Fitting a nanobody to a HicB family protein

How does a binder cover greasy side chains while satisfying the acidic groups and exposed backbone beside them? This site on a bacterial HicB family protein poses that problem, because polar atoms that lose their water need new partners. All structures and outcomes here are computed estimates, and none has been tested by experiment.

The target sequence is: MATPEQTQAARYRYSVRWSPADGEFVASVAQFPSLSWLDSDRFRARAGIRRLVSAVLLDLAESGEPVPRL

The starting nanobody is: QLQLVESGGGLVQAGGSLRLSCTASGRLFNAGWFRQGPGKEREFVASIQWESGRTYYADSVKGRFTISRDNAKNTLYLQMNSLKSEDTAVYYCAKLHPITSPELLYRPEGYNVWGKGTRVTVSS

Computed backbone of the complex, before any changes:
């Protein structure tokens, strides 16, 4: 069963691009511009950034701070 | 509440090396080092994005300093080589606010948790 943070994380806008400089895929999310996730596998990069956003959303909730707008 | 504790500061001769450590009590998403020299404002030294390992450096330290982390120990490091007298400062470990704009990565205003600092003195 997905947590509320996992459900919310899925709603943000993600992208994955190949980075020649890093030799890996770089996943990013529009609403959290300082976050990225690198992985040699495109699908693992996407899964990683979603997991990171879920952790950030939990951290924001615990501190009582607002989350980014969709 | 997240706590950051620095260690490893001290007195060192110019040309020498030191390694600073910063142990965190909680999750870091982006973290880095700042320093404040005598009569100066706190300035950016280096940062790392915890999960990806991507690093950023101030031009004044590039090639001489290396930031790294150890996930198992939840510890941030700063390896400082080829030290110069202008590197004399109190060095602070800091956590970037998780939704900070990218331009604030290099500015103290983007960081919401700070350590107490560790003093580094480089003698000539």
């Amino acid at each position: 069963m997905a947590t509320p943070e996992q459900t919310q994380a899925a709603r943000y806008r993600y992208s994955v691009r190949w980075s020649p400089a890093d030799g890996e895929f770089v996943a990013s999310v529009a609403q959290f511009p300082s976050l990225s996730w690198l992985d040699s596998d495109r699908f693992r990069a996407r899964a990683g950034i979603r997991r990171l956003v879920s952790a950030v959303l939990l951290d924001l909730a615990e501190s009582g701070e607002p989350v980014p707008r969709l | 509440q997240l706590q950051l504790v620095e260690s490893g500061g001290g007195l060192v001769q110019a040309g020498g090396s030191l390694r600073l450590s910063c142990t965190a009590s909680g999750r870091l998403f982006n973290a880095g080092w700042f320093r404040q020299g005598p009569g100066k404002e706190r300035e950016f030294v280096a940062s790392i994005q915890w999960e990806s390992g991507r690093t950023y450096y101030a031009d004044s330290v590039k090639g001489r300093f290396t930031i790294s982390r150890d996930n198992a120990k939840n510890t941030l490091y700063l390896q400082m080589n080829s030290l110069k007298s202008e590197d004399t400062a109190v060095y602070y470990c800091a956590k970037l606010h998780p939704i900070t704009s990218p331009e604030l990565l290099y500015r103290p205003e983007g960081y919401n948790v700070w350590g107490k600092g560790t003093r580094v003195t480089v003698s000539s």

Numbering runs sequentially along each chain, without an antibody scheme. Target residues are marked as such, and all others belong to the nanobody. Each round makes substitutions in the best design so far, the incumbent, and they carry forward only if the variant replaces it.

Round 1. Arg27 rests against target Ala55, and Pro98 against target Val56. What does Arg27His/Pro98Leu do?

Result: A predicted loss. The variant cannot be placed reliably on the target, so no new contacts can be read. Giving up proline's rigidity may matter, but either substitution could be responsible.

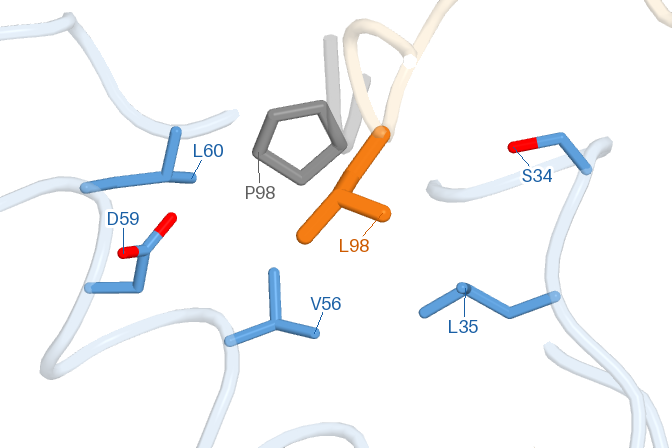
Pro98Leu near target Leu35, Val56 and Asp59, with the old side chain gray, the new one orange and target residues blue. Here and below, any dashes link polar atoms that lie close in one sampled model; the text follows the consensus of the predictions, so the two can differ.

Round 2. Gln49 hydrogen-bonds to target Ser36 and the backbone of target Ser34, Glu51 lies against target Trp37, and Ser101 has no steady partner. How does Gln49Leu/Glu51Asp/Ser101Asp fare?

Result: It scores level with the incumbent, which stays. Leu49 only grazes target Ser36, Asp51 keeps the tryptophan contact, and Asp101 remains unengaged. A new hydrogen bond from the His97 backbone to target Ser34 may offset those lost.

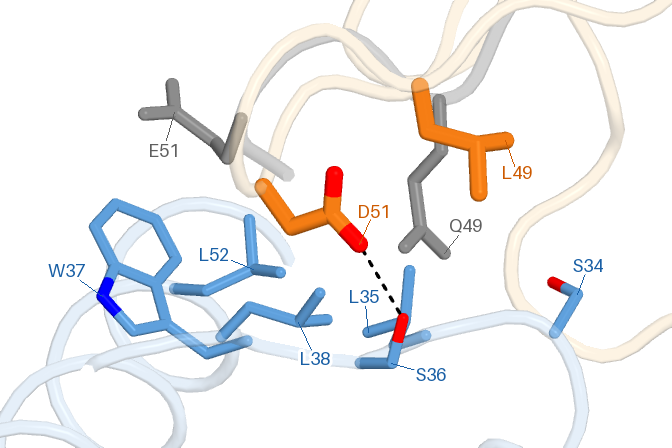
Glu51Asp and Gln49Leu beside target Ser34, Ser36 and Trp37.

Round 3. Arg54 forms a salt bridge with target Asp22 but sits near the like charge of target Arg17. Lys95 pairs with target Asp59, and Pro102 meets target Pro33. What follows from Arg54Trp/Lys95His/Pro102Leu?

Result: The variant scores below the incumbent, and its position is uncertain. Removing positive partners for the target's acids is a plausible cause.

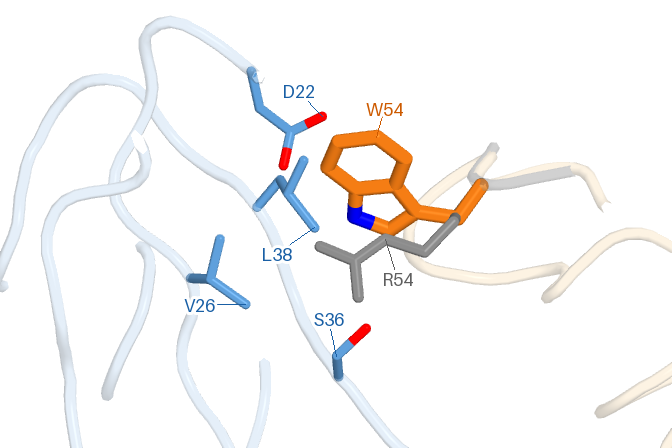
Arg54Trp, with the variant overlaid on the earlier pose, near target Asp22, Val26 and Leu38.

Round 4. Ser52 makes only faint contact with target Ser36 and Leu38. What happens with Ser52Gln?

Result: A large predicted gain, and a new incumbent. Gln52 lies against target Trp37 and hydrogen-bonds to the backbone of target Leu38. Arg54 adds a salt bridge to target Glu24 and contact with target Leu38, while Gln49 loses its bond to the backbone of target Ser34. Glutamine probably spans a gap that serine cannot, bringing its amide to the target's strand.

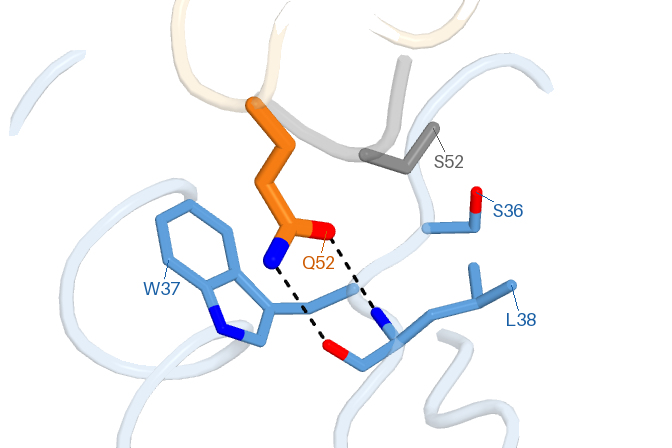
Ser52Gln beside target Ser36, Trp37 and Leu38.

Round 5. Phe29 sits on a target helix, touching its Leu52, Ala55, Val56 and Asp59. Arg54 pairs with target Asp22 and Glu24 and leans on target Leu38. Where does Phe29Tyr/Arg54Asp land?

Result: Far below the incumbent, with no dependable placement. Aspartate may be repelled by the target's acids, and tyrosine's hydroxyl may fit poorly on a largely nonpolar patch.

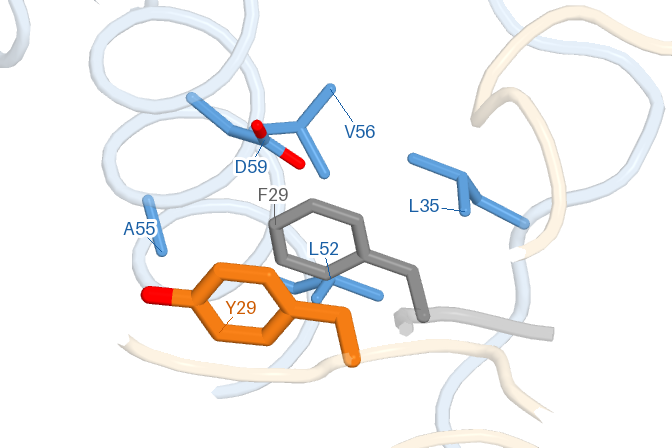
Phe29Tyr among target Leu52, Ala55, Val56 and Asp59.

Round 6. Phe29 still covers that helix, while Leu96 contacts target Ser34 and Ile99 contacts target Pro68. What comes of Phe29Met/Leu96Ile/Ile99Phe?

Result: The predicted loss is large, and the complex is too uncertain to show contacts. All the new side chains are hydrophobic, which suggests that shape matters at one or more of these positions.

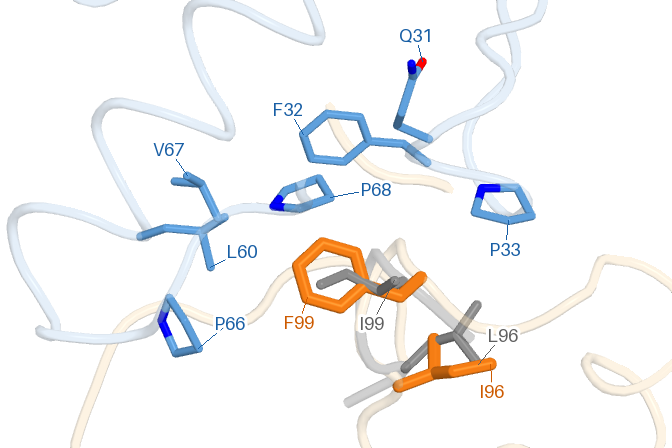
Ile99Phe and Leu96Ile with target Phe32, Pro33 and Pro68.

Round 7. Glu51 rests on target Trp37, and Leu105 on target Ser34. How does Glu51Gln/Leu105Asn compare?

Result: It scores above the incumbent and replaces it. Gln51 touches target Leu52 as well as Trp37, and Asn105 hydrogen-bonds to target Ser34, although the Pro98 backbone loses its bond to that serine. A neutral amide is probably easier than a carboxylate to bury beside nonpolar residues, but the credit cannot be divided.

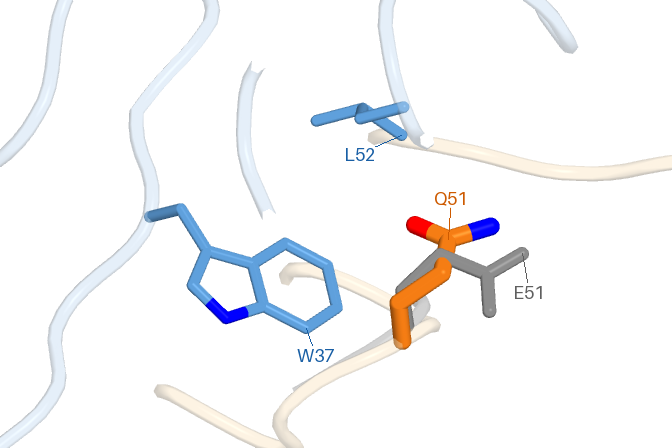
Glu51Gln beside target Trp37 and Leu52.

Round 8. In this incumbent, Arg54 leans on target Leu38, while Leu96 and Ser101 just brush target Ser34. What is the effect of Arg54Asn/Leu96Val/Ser101Gly?

Result: A large predicted loss, with no trustworthy arrangement of the two proteins. Asparagine lacks arginine's reach and charge, and glycine may loosen the nanobody's long loop, though both explanations are conjecture.

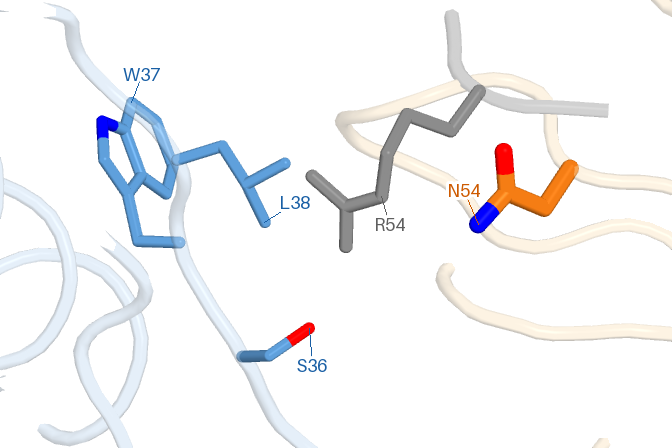
Arg54Asn near target Ser36, Trp37 and Leu38.

Round 9. Ala31 has no lasting target contact, His97 hydrogen-bonds to target Glu65, and the Thr100 backbone bonds to target Ser34. What does Ala31Val/His97Asn/Thr100Ala bring?

Result: A predicted gain, so all three substitutions carry forward. Val31 stays unengaged and Asn97 only skims target Ser34, but Ala100 and Pro98 now bond to that serine backbone to backbone. Leu96 settles against it too, and Pro98 gains target Phe32, while Ile99 leaves target Pro68. The loop seems to seat more closely, though no single substitution can claim the effect.

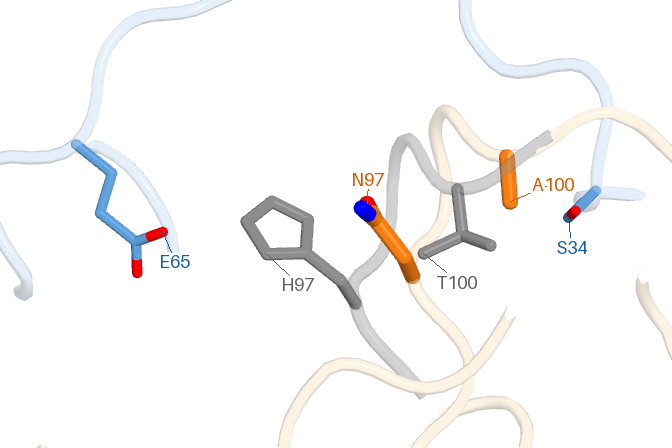
Thr100Ala and His97Asn with target Ser34 and Glu65.

Round 10. Arg54 now pairs with target Glu24, and both touches target Leu38 and bonds to its backbone. Pro102 meets target Pro33, and Asn105 bonds to target Ser34. What about Arg54His/Pro102Trp/Asn105Gln?

Result: Essentially no change, and the incumbent stays. His54 keeps only the packing against target Leu38, Trp102 rests on target Ser34, and Gln105 disengages. A salt bridge from Lys95 to target Asp59 appears and may compensate.

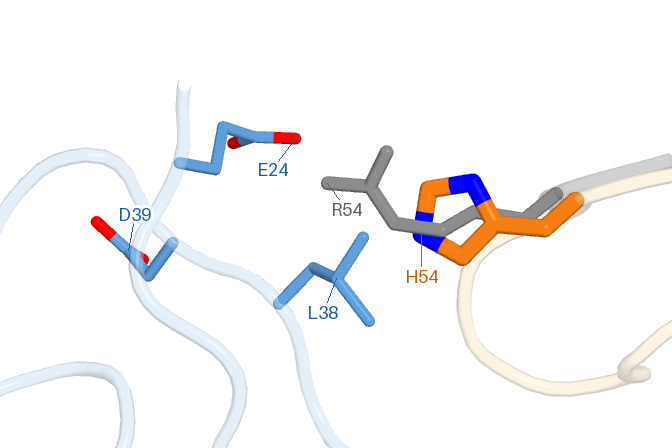
Arg54His near target Glu24, Leu38 and Asp39.

Round 11. With Pro102 lying against target Pro33, what does Pro102Gln do alone?

Result: The two designs score about alike. Gln102 hardly reaches target Pro33, Pro98 loses target Phe32, and Ile99 regains target Pro68. The contact between the prolines appears dispensable.

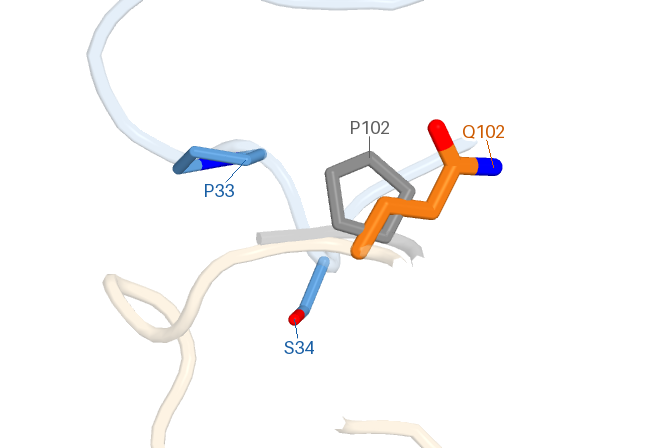
Pro102Gln beside target Pro33 and Ser34.

Round 12. Gln52 engages target Trp37 and the backbone of target Leu38, while Asn97 grazes target Ser34. How does Gln52Gly/Asn97His score?

Result: Far below the incumbent. Gly52 has no steady contact, and His97 recovers the bond to target Glu65. Other contacts shift, with Arg27 leaving target Leu58, Asp59 and Glu62 for target Ala55, and Gln51 taking up a bond to the backbone of target Leu38. Given round 4, removing Gln52 is the likelier cause.

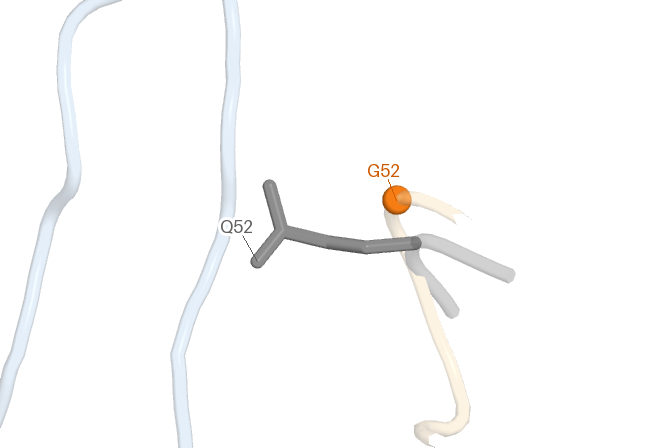
Gln52Gly, with the old binder overlaid on the new pose and no target residue near enough to draw.

Round 13. Gln51 contacts target Trp37 and Leu52, and Ser101 lightly touches target Pro33 and Ser34. Which way does Gln51Phe/Ser101Tyr go?

Result: The pair brings a large predicted loss. Phe51 keeps both neighbors and adds target Ala55, and Tyr101 rests on target Pro33, but Asn30 loses its bond to the backbone of target Ser34. The rings may disturb the surrounding fit, though the contacts hardly explain so large a drop.

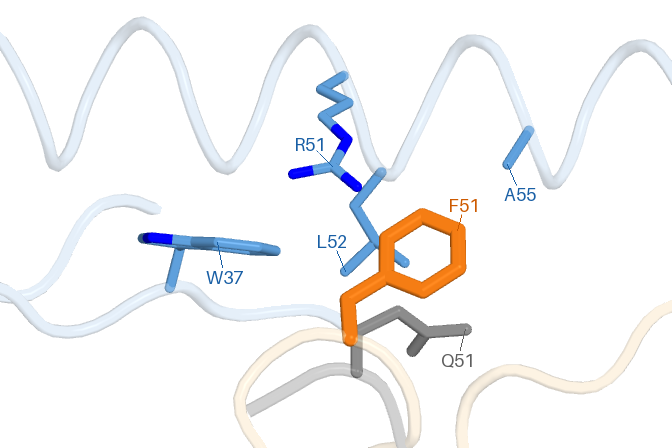
Gln51Phe among target Trp37, Leu52 and Ala55.

Round 14. Phe29 covers target Leu52, Ala55, Val56 and Asp59. Pro98 nestles among target Phe32, Leu35 and Val56, with its backbone bonded to that of target Ser34. What does Phe29His/Pro98Gly yield?

Result: It scores far below the incumbent. His29 reaches only target Val56 and Asp59, and Gly98 keeps the backbone bonding but none of proline's packing. Lost nonpolar burial is the likely reason.

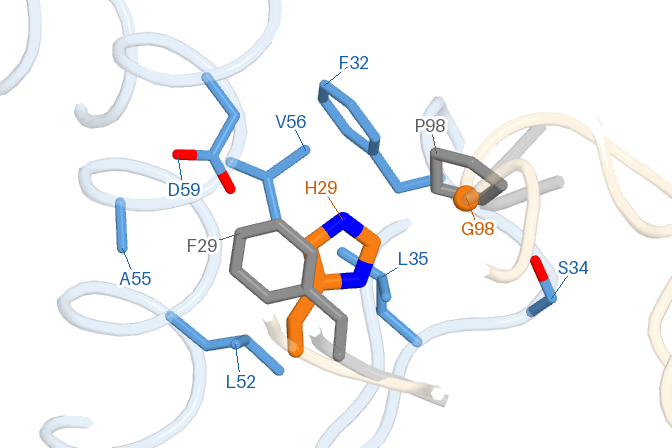
Phe29His and Pro98Gly with target Phe32, Leu35, Leu52 and Val56.

Round 15. Asn30 and the Ala100 backbone both bond to the backbone of target Ser34, and Pro98 occupies the same nonpolar patch. How does Asn30Ile/Pro98Tyr/Ala100Thr turn out?

Result: A predicted loss. Tyr98 touches target Phe32, Val56, Asp59 and Leu60 and hydrogen-bonds to the aspartate. However, the bonds from the substituted positions to the backbone of target Ser34 disappear, and Leu96 loses its packing there. The tyrosine's new contacts apparently do not repay that cost.

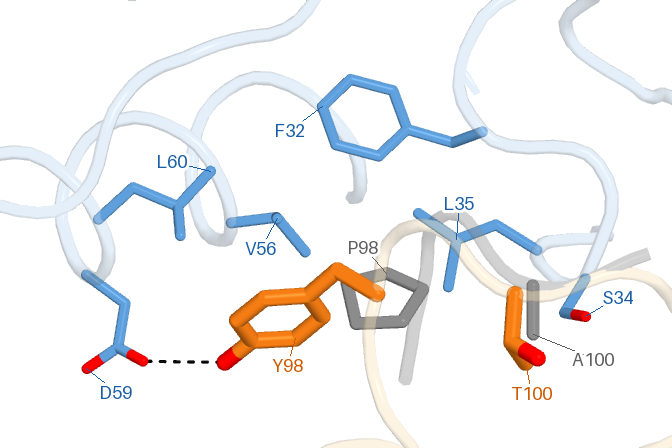
Pro98Tyr and Ala100Thr with target Phe32, Ser34, Val56 and Asp59.

Round 16. Arg27 lies along target Leu58 and Asp59 and forms salt bridges with target Asp59 and Glu62. What happens with Arg27Asn?

Result: No appreciable change, so arginine stays. Asn27 simply hydrogen-bonds to target Asp59. The salt bridges may be worth little overall, as is common when water competes for the charges.

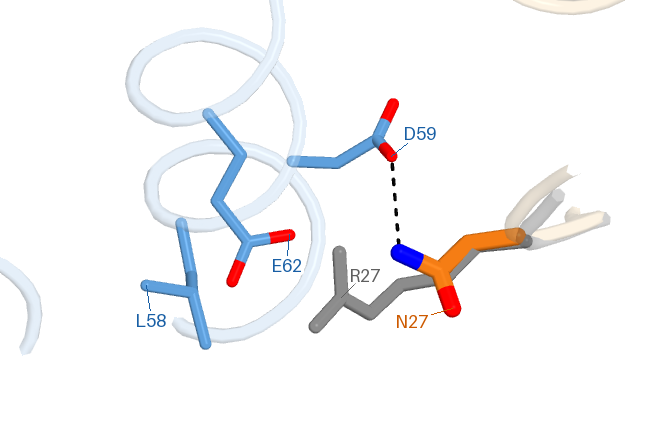
Arg27Asn near target Leu58, Asp59 and Glu62.

Round 17. Asn105 hydrogen-bonds to target Ser34. How does Asn105Ile fare?

Result: It roughly ties with the incumbent. Ile105 only brushes the serine, and the Pro98 backbone gains a bond to that residue as the Ala100 backbone loses one. Asparagine seems unnecessary here, hinting that Gln51 mattered more in round 7.

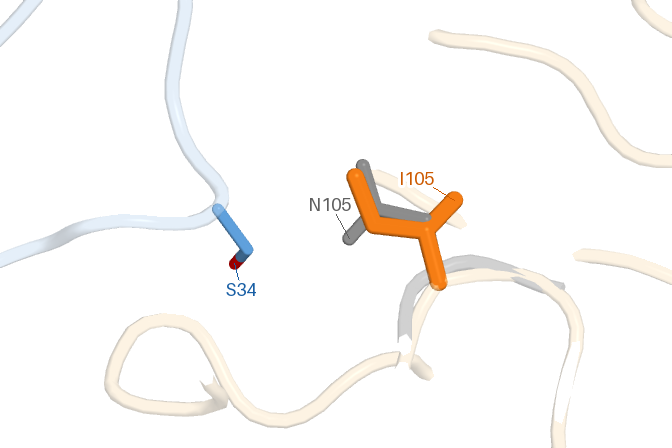
Asn105Ile beside target Ser34.

Round 18. Ala100 holds target Ser34 through backbone hydrogen bonds. What does Ala100Ser do?

Result: Neither a predicted gain nor a loss. Ser100 keeps those bonds, as might be expected of another small residue. Asn30 loses its bond to the backbone of target Ser34, so that loss alone probably does not explain round 13.

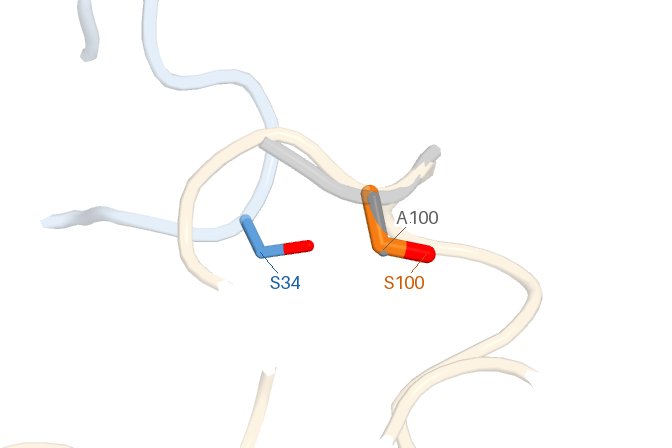
Ala100Ser beside target Ser34.

Round 19. Asn30 bonds to the backbone of target Ser34, Arg54 engages target Glu24 and Leu38, and Pro102 meets target Pro33. Where does Asn30Ser/Arg54Lys/Pro102Tyr stand?

Result: It scores far below the incumbent. Ser30 disengages, Lys54 pairs with target Asp22 instead, Tyr102 scarcely meets target Pro33, and Pro98 loses target Phe32. Lysine keeps the charge but not the contact with target Leu38 that histidine preserved, which may contribute alongside the other changes.

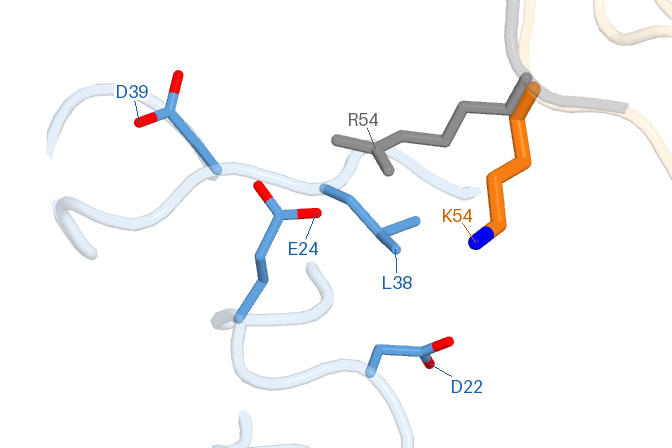
Arg54Lys among target Asp22, Glu24 and Leu38.

The best design overall comes from round 9. It carries Ala31Val/Glu51Gln/Ser52Gln/His97Asn/Thr100Ala/Leu105Asn, scores far above the start, and has a confidently predicted interface.

Its sequence is: QLQLVESGGGLVQAGGSLRLSCTASGRLFNVGWFRQGPGKEREFVASIQWQQGRTYYADSVKGRFTISRDNAKNTLYLQMNSLKSEDTAVYYCAKLNPIASPELNYRPEGYNVWGKGTRVTVSS

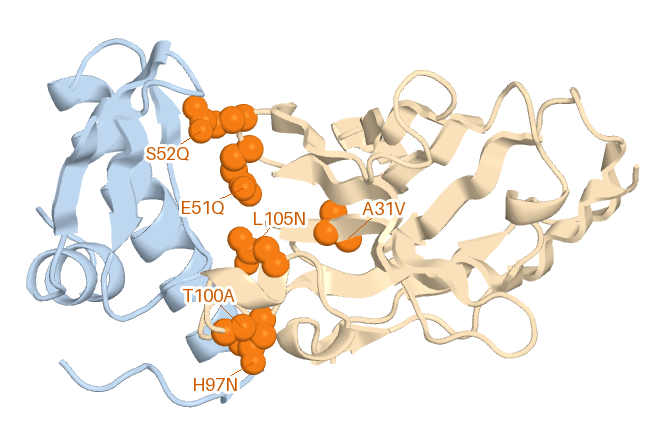
The whole final complex, with the target pale blue, the binder pale orange and side chains that differ from the start as orange spheres.

What, then, does this target want? Along the strand carrying target Trp37 and Leu38, the predictions favor side chains long enough to pack and polar enough to bond to backbone. Gln52 has the clearest support, since it gives a large predicted gain alone. Neutral Gln51 and long Arg54 accompany it, although both positions change only alongside others.

On the nonpolar surface around target Val56, the predictions favor keeping Phe29 and Pro98. They also favor a loop whose backbone meets that of target Ser34 at positions 98 and 100, with a small alanine or serine at 100. Positions 27, 102 and 105 each tolerate the single substitution tried there.

The predictions disfavor combinations that put glycine at 52 or 98, an acid at 54, or aromatic rings at both 51 and 101. Extra contacts do not guarantee a predicted gain, and the favored design keeps nonpolar packing and backbone hydrogen bonds together.